Researcher: A lone tryptophan stands out near the end of our target, a CheY-like response regulator receiver domain protein from Aureimonas.

The target sequence is: MRILIVEDDALIAMDLEDIVQARTGAECLLAATVDQALAHVSQGVDFALLDVNLRPAGATSQPIAERLQAIGVRFAFVTANPDQIPANMRSVPHVQKPFHHSEIEKALPRTSGGNGGLPRYAKPEAGAWATSPRHQA

The starting nanobody, numbered sequentially like the target, is: QVQLVESGGGVVQPGRSLRLSCAASGFPVRSYSMGWYRQAPGKQRELVAYISKFGGRTRYADSVKGRFTISRDNSKNTMYLQMNSLKPEDTAVYYCARINSGYYGSIYWGQGTQVTVSS

Here is the predicted structure of the unmutated complex.
Amino acid sequence: MRILIVEDDALIAMDLEDIVQARTGAECLLAATVDQALAHVSQGVDFALLDVNLRPAGATSQPIAERLQAIGVRFAFVTANPDQIPANMRSVPHVQKPFHHSEIEKALPRTSGGNGGLPRYAKPEAGAWATSPRHQA
Amino acid sequence: QVQLVESGGGVVQPGRSLRLSCAASGFPVRSYSMGWYRQAPGKQRELVAYISKFGGRTRYADSVKGRFTISRDNSKNTMYLQMNSLKPEDTAVYYCARINSGYYGSIYWGQGTQVTVSS
Repeated sequence: MRILIVEDDALIAMDLEDIVQARTGAECLLAATVDQALAHVSQGVDFALLDVNLRPAGATSQPIAERLQAIGVRFAFVTANPDQIPANMRSVPHVQKPFHHSEIEKALPRTSGGNGGLPRYAKPEAGAWATSPRHQA
Repeated sequence: QVQLVESGGGVVQPGRSLRLSCAASGFPVRSYSMGWYRQAPGKQRELVAYISKFGGRTRYADSVKGRFTISRDNSKNTMYLQMNSLKPEDTAVYYCARINSGYYGSIYWGQGTQVTVSS
């Protein structure tokens, strides 16, 4: 599973990546601009989290959202400004900033496993995801 | 009340090293994802180093990778940025930053410390 995260603040984007990877085990693709995001979409994504406003000032994720709808990829908005979600996309799920990490977890796609068990990301062999218990160690 | 206080900036020659400190109060540094941003004159702030609350995983901007190291000392409640092989393009105000772990989408900033790399 490949999840696109479109967020122009790098610290927020990396923290979102950590939440998504911990919950789903998905490969996360980060983009800060429309062009970066569309490049990832062209290579294939299964789900996306989109901020509405991006840089430079005045830029929005609307072209990304339109492309995802056109190819049938589901997504959610993560935004401080839900009123700026295009009117024809107001039925798309959104998480309003500021948010608790559990709200992101609820917006993520259900795993293909379908049962109520743990997330379907293939937890790496026990040593792999614990390979850096302390950075610089 | 959350406070972040940067120190350790200064004027140095190219190729030298500095260590920046971010003393935190009002929260334990081990519980938050944190980072160092820098802002050069006339430019936007950019993240240069990141440390995750999830096991202390680190990330770096390509422009500083291999030269800068982020770390934290939980017993001193302090985050550090070790900056080696400094270049004139590293000249900026450096800010430590924290994510609000209960409310993602906001960032708390320090006041900044100036780093100037010039001959």

Modeller: Every structure and outcome here is computed, and none is measured. The starting nanobody has no reliable predicted pose.

Researcher: What comes of arginine in place of Lys53 in CDR2, with glycine in place of Ser101 in CDR3?

Modeller: The pair is predicted to boost binding and becomes the parent, the design to build on. Arg53 forms a salt bridge with target Asp15 and rests against target His101, while Gly101 makes a backbone-to-backbone hydrogen bond with target Phe99. Neither mutation can be credited alone.

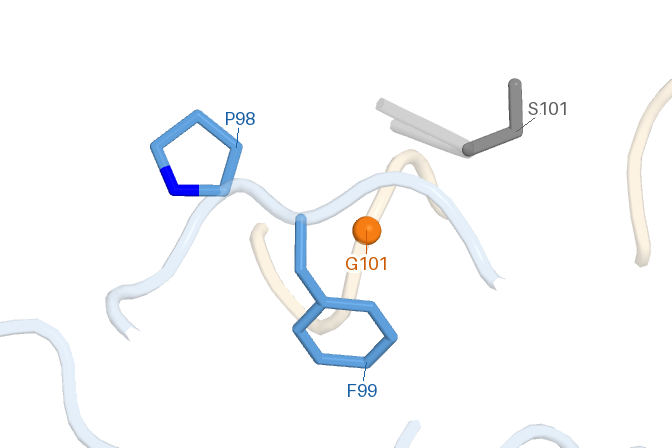
Glycine (orange) in place of Ser101 (gray, overlaid on the new pose), with target Pro98 and Phe99 in blue. Only one of the repeated predictions is pictured each time, with dashes for its possible hydrogen bonds; the text goes by what most predictions agree on, which may be fewer bonds.

Researcher: And asparagine in place of Gly55, in CDR2?

Modeller: Predicted binding is about the same, so the parent stays. Neither residue touches the target steadily, although the pose shifts and CDR3 loses contacts with target Lys97 and Pro98.

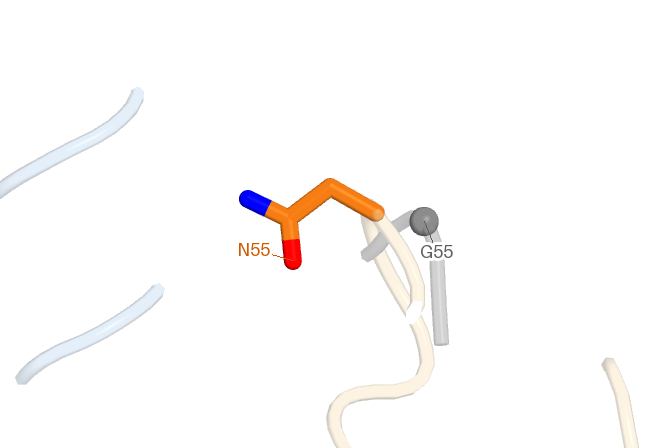
Asparagine in place of Gly55, with no target residue close enough to draw.

Researcher: What about glycine in place of Tyr104, in CDR3?

Modeller: This is predicted to stabilize the complex and is carried forward. Tyrosine contacts target Asp9, Leu11 and Ile12, whereas glycine only grazes target Lys97 and Pro98. But the nanobody resettles: its Tyr37 hydrogen-bonds to the backbone of target Leu11, and its Ile107 meets target Leu11 and Ile12. These gains may outweigh the lost contacts, which include two CDR3 backbone hydrogen bonds.

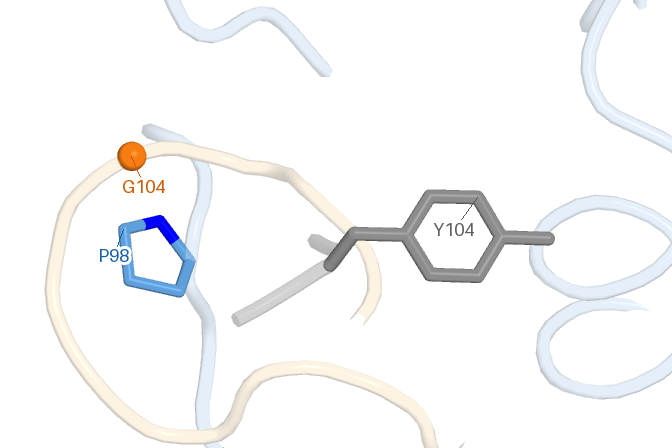
Glycine in place of Tyr104, with target Pro98.

Researcher: And arginine in place of that Gly104?

Modeller: It is predicted to diminish binding, so glycine stays. Arginine gains a salt bridge to target Asp8, but the pose moves again. Like tyrosine, it may be too bulky for the more favorable fit.

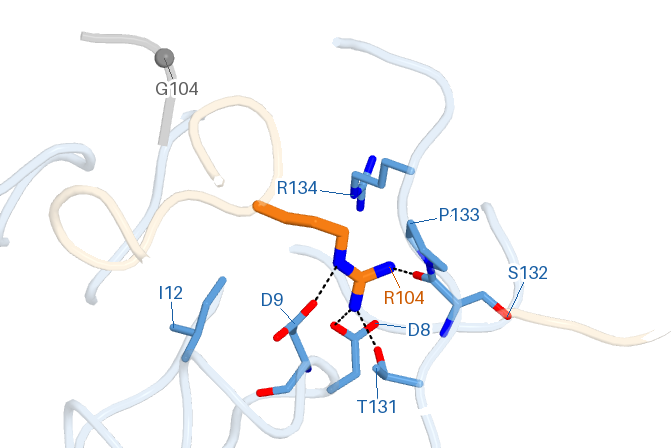
Arginine in place of Gly104, near target Asp8, Asp9 and Ile12.

Researcher: How does arginine in place of Ser33 in CDR1 fare, with threonine in place of Tyr50 in CDR2?

Modeller: Together they are predicted to destabilize the complex and are dropped. Position 33 trades a hydrogen bond to target Asp15 for a salt bridge to target Asp18. Threonine loses tyrosine's hold on target Leu11, Met14 and Asp18, and the binder's Tyr37 loses contacts too.

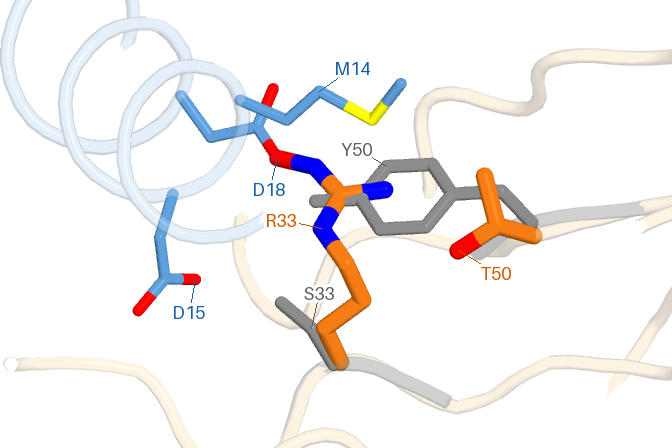
Arginine in place of Ser33 and threonine in place of Tyr50, with target Met14, Asp15 and Asp18.

Researcher: What of tyrosine in place of Ser52 in CDR2, plus phenylalanine in place of Tyr103 in CDR3?

Modeller: That variant is predicted to diminish binding sharply. Tyr52 lies against target Asp18 without serine's hydrogen bond, and Phe103 only brushes target Pro98, where tyrosine sits snugly. Either mutation could be responsible.

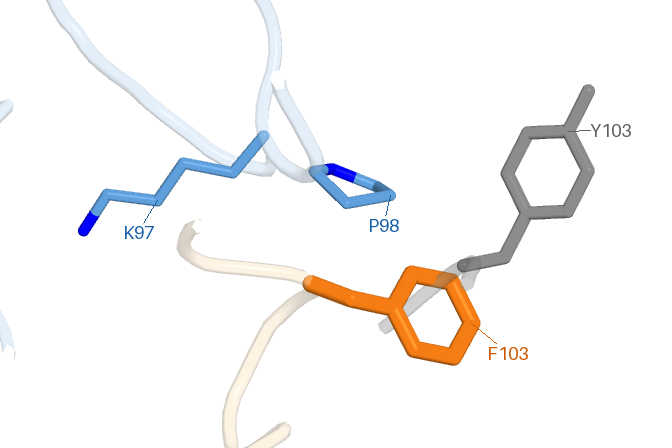
Phenylalanine in place of Tyr103, with target Lys97 and Pro98.

Researcher: And tyrosine in place of Arg53?

Modeller: It is predicted to destabilize the complex severely, leaving no dependable pose. The parent's salt bridge to target Asp15 probably serves as an anchor, which an uncharged ring cannot supply.

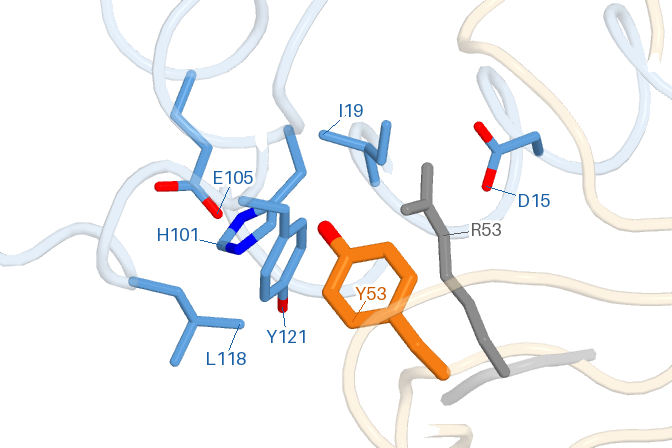
Tyrosine in place of Arg53, near target Asp15, Ile19 and His101.

Researcher: What happens with aspartate in place of Tyr103?

Modeller: A predicted boost to binding makes this the new parent. Aspartate gives up tyrosine's contact with target Pro98 and finds no steady partner. Instead, the binder's Asn100 meets target Pro98 and hydrogen-bonds to the backbone of target Phe99, while the binder's Ser106 reaches target Ile12. The benefit seems to come through the rest of CDR3.

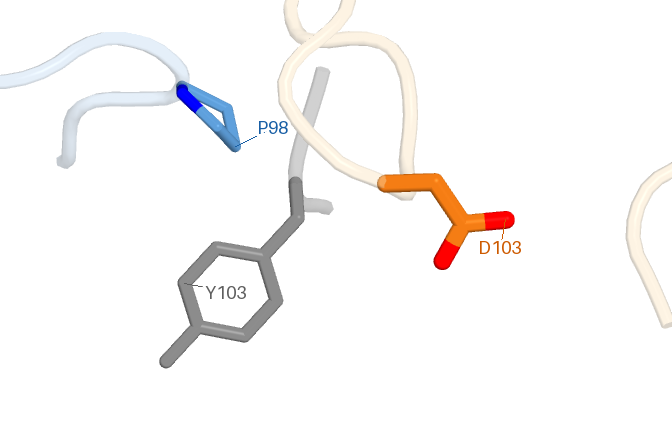
Aspartate in place of Tyr103, with target Pro98.

Researcher: How about leucine in place of Tyr50, with asparagine in place of Ser52?

Modeller: These are predicted to diminish binding greatly. Asparagine keeps serine's hydrogen bond to target Asp18, but leucine loses tyrosine's, along with its contact with target Trp129. The pose shifts, and the binder's Arg53 loses its salt bridge.

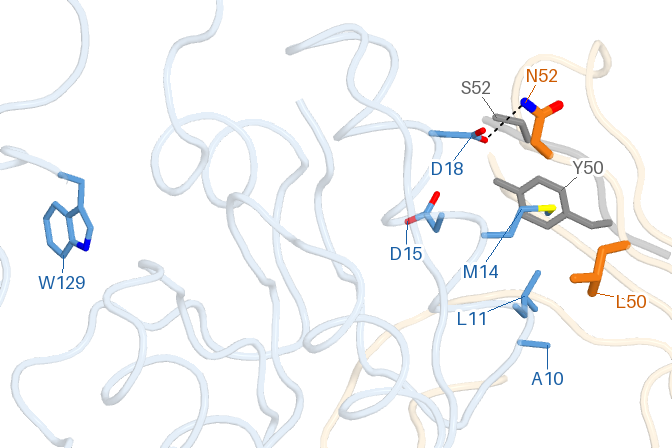
Leucine in place of Tyr50 and asparagine in place of Ser52, near target Met14, Asp18 and Trp129.

Researcher: And methionine in place of Tyr50, by itself?

Modeller: On its own, it is predicted to destabilize the complex greatly. Methionine still touches target Leu11 and Met14 but misses target Asp18 and Trp129. This suggests that hydrophobicity is not enough here: tyrosine offers both a ring for the nonpolar surface and a hydroxyl for the carboxylate.

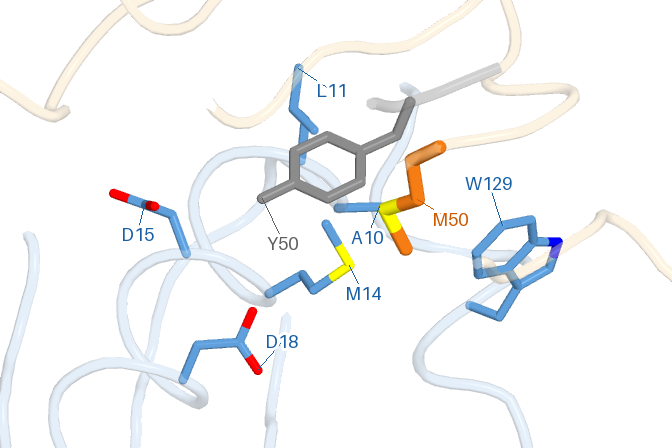
Methionine in place of Tyr50, near target Leu11, Met14 and Asp18.

Researcher: What about threonine in place of Tyr50 and glycine in place of Arg59, both in CDR2?

Modeller: The combination is predicted to diminish binding steeply. Threonine touches only target Met14. Glycine forfeits arginine's salt bridges to target Glu17 and Asp18, and its packing against target Met14 and Trp129. CDR3 contacts also slip as the pose changes.

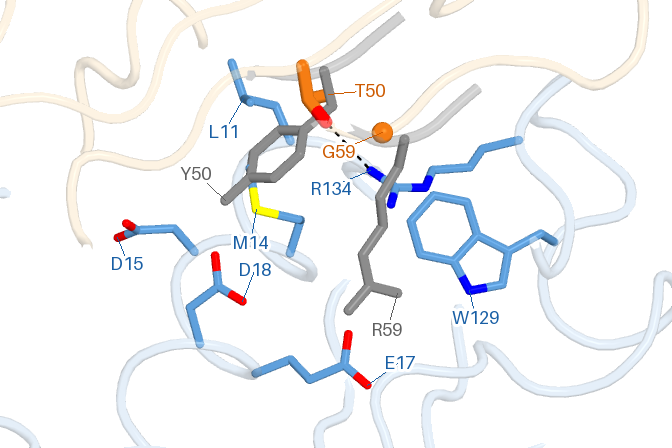
Threonine in place of Tyr50 and glycine in place of Arg59, near target Met14, Glu17, Asp18 and Trp129.

Researcher: In CDR3, what does tyrosine in place of Asn100 do?

Modeller: Predicted stability is essentially unchanged, and the parent stands. The ring spreads over target Lys97, Pro98 and Phe99, but asparagine's hydrogen bond goes, as does the contact between binder Ser106 and target Ile12. Gains and losses may cancel.

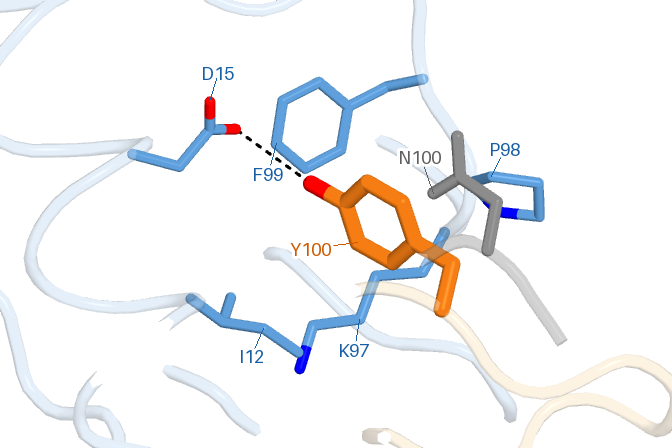
Tyrosine in place of Asn100, near target Lys97, Pro98 and Phe99.

Researcher: And tyrosine in place of Arg98, in the same loop?

Modeller: This mutation is predicted to destabilize the complex badly. Both residues merely skim target Leu11, so their own contacts do not explain it. The binder's Asn100 and Ser106 lose their hold, hinting that arginine supports the loop's shape.

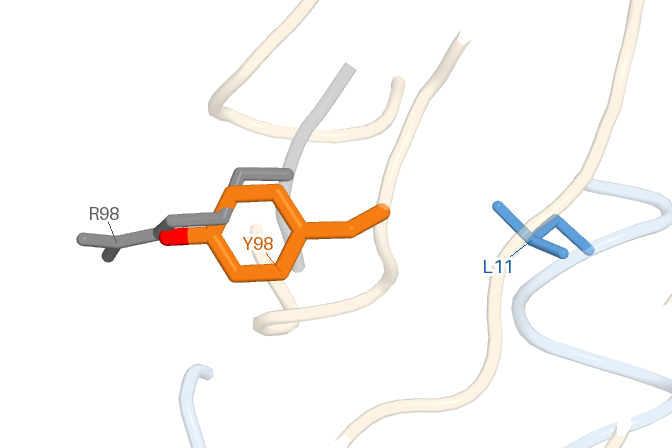
Tyrosine in place of Arg98, with target Leu11.

Researcher: What follows from leucine in place of Tyr50, with threonine in place of Arg59?

Modeller: Binding is predicted to diminish sharply. Both positions lose target Asp18 and Trp129. In the shifted pose, the binder's Arg57 takes over the salt bridge to target Glu17, apparently without making up the loss.

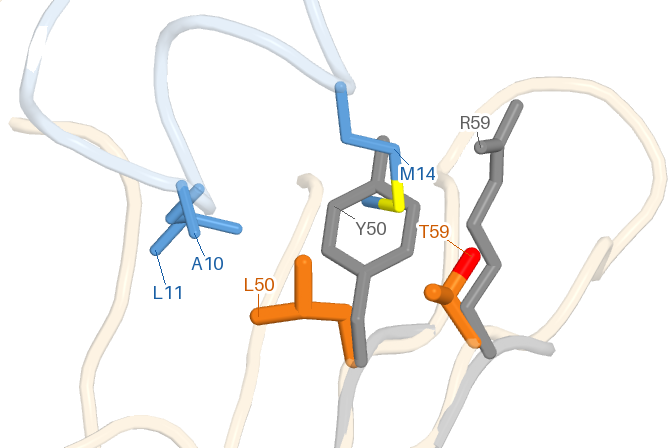
Leucine in place of Tyr50 and threonine in place of Arg59, with target Ala10, Leu11 and Met14.

Researcher: And isoleucine in place of Arg59, with glycine in place of Ser106 in CDR3?

Modeller: They are predicted to destabilize the complex severely, and no trustworthy pose emerges. Isoleucine cannot form arginine's salt bridges, and glycine has no side chain to offer target Ile12, but the two effects cannot be separated.

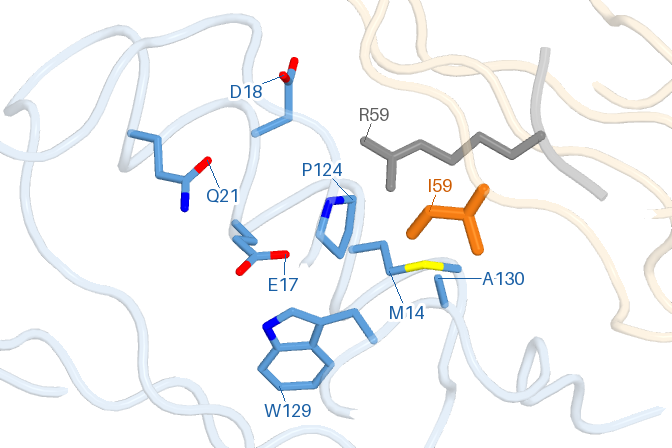
Isoleucine in place of Arg59, near target Met14, Glu17, Asp18 and Trp129.

Researcher: How does phenylalanine in place of Asn100 fare?

Modeller: It is predicted to boost binding and is kept. The ring lies against target Pro98 and Phe99, giving up asparagine's hydrogen bond. Nonpolar packing may suit this patch, though the contacts do not clearly explain why tyrosine brings no gain. One difference is that phenylalanine spares the binder's Ser106 contact.

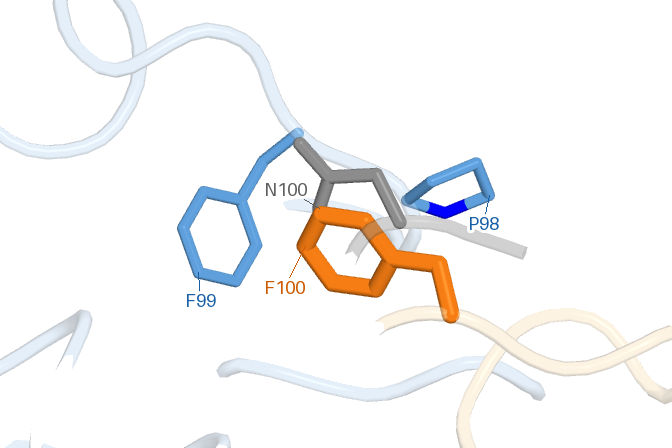
Phenylalanine in place of Asn100, with target Pro98 and Phe99.

Researcher: Which design is best overall?

Modeller: That variant, which carries Arg53, Phe100, Gly101, Asp103 and Gly104. It is predicted to bind far better than the start, with a confidently modelled interface.

Its sequence is: QVQLVESGGGVVQPGRSLRLSCAASGFPVRSYSMGWYRQAPGKQRELVAYISRFGGRTRYADSVKGRFTISRDNSKNTMYLQMNSLKPEDTAVYYCARIFGGDGGSIYWGQGTQVTVSS

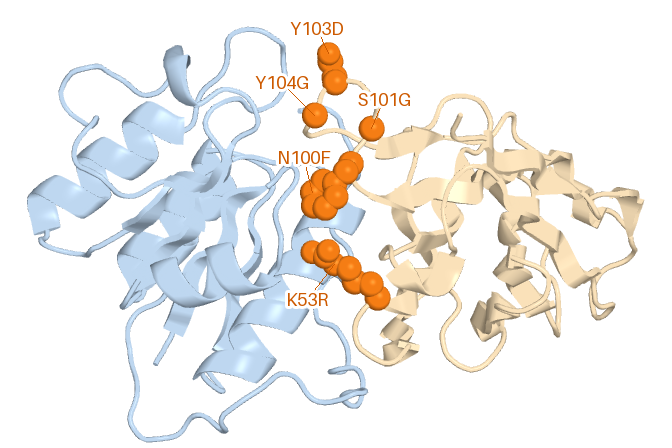
The final complex, with the target pale blue, the binder pale orange and side chains that differ from the start as orange spheres.

Researcher: So what does this target want from a binder?

Modeller: The predictions favor positive charges and hydrogen-bond donors along its acidic helix. The binder's Arg53 and Ser33 engage target Asp15, its Tyr50, Ser52 and Arg57 engage target Asp18, and its Arg59 pairs with target Glu17 while lying against target Met14 and Trp129. Single mutations support Tyr50 and Arg53 directly, whereas the case for Ser52 and Arg59 rests on paired changes.

They also favor nonpolar cover: the binder's Tyr37, Leu47, Ile99 and Ile107 around target Leu11, its Phe54 against target Ile19 and His101, and its Phe100 over target Pro98 and Phe99.

They disfavor aliphatic replacements for the binder's Tyr50, tyrosine at its positions 53, 98 or 103, and bulk at 104. In CDR3, giving up one residue's contacts can improve predicted binding, apparently by letting its neighbors fit better.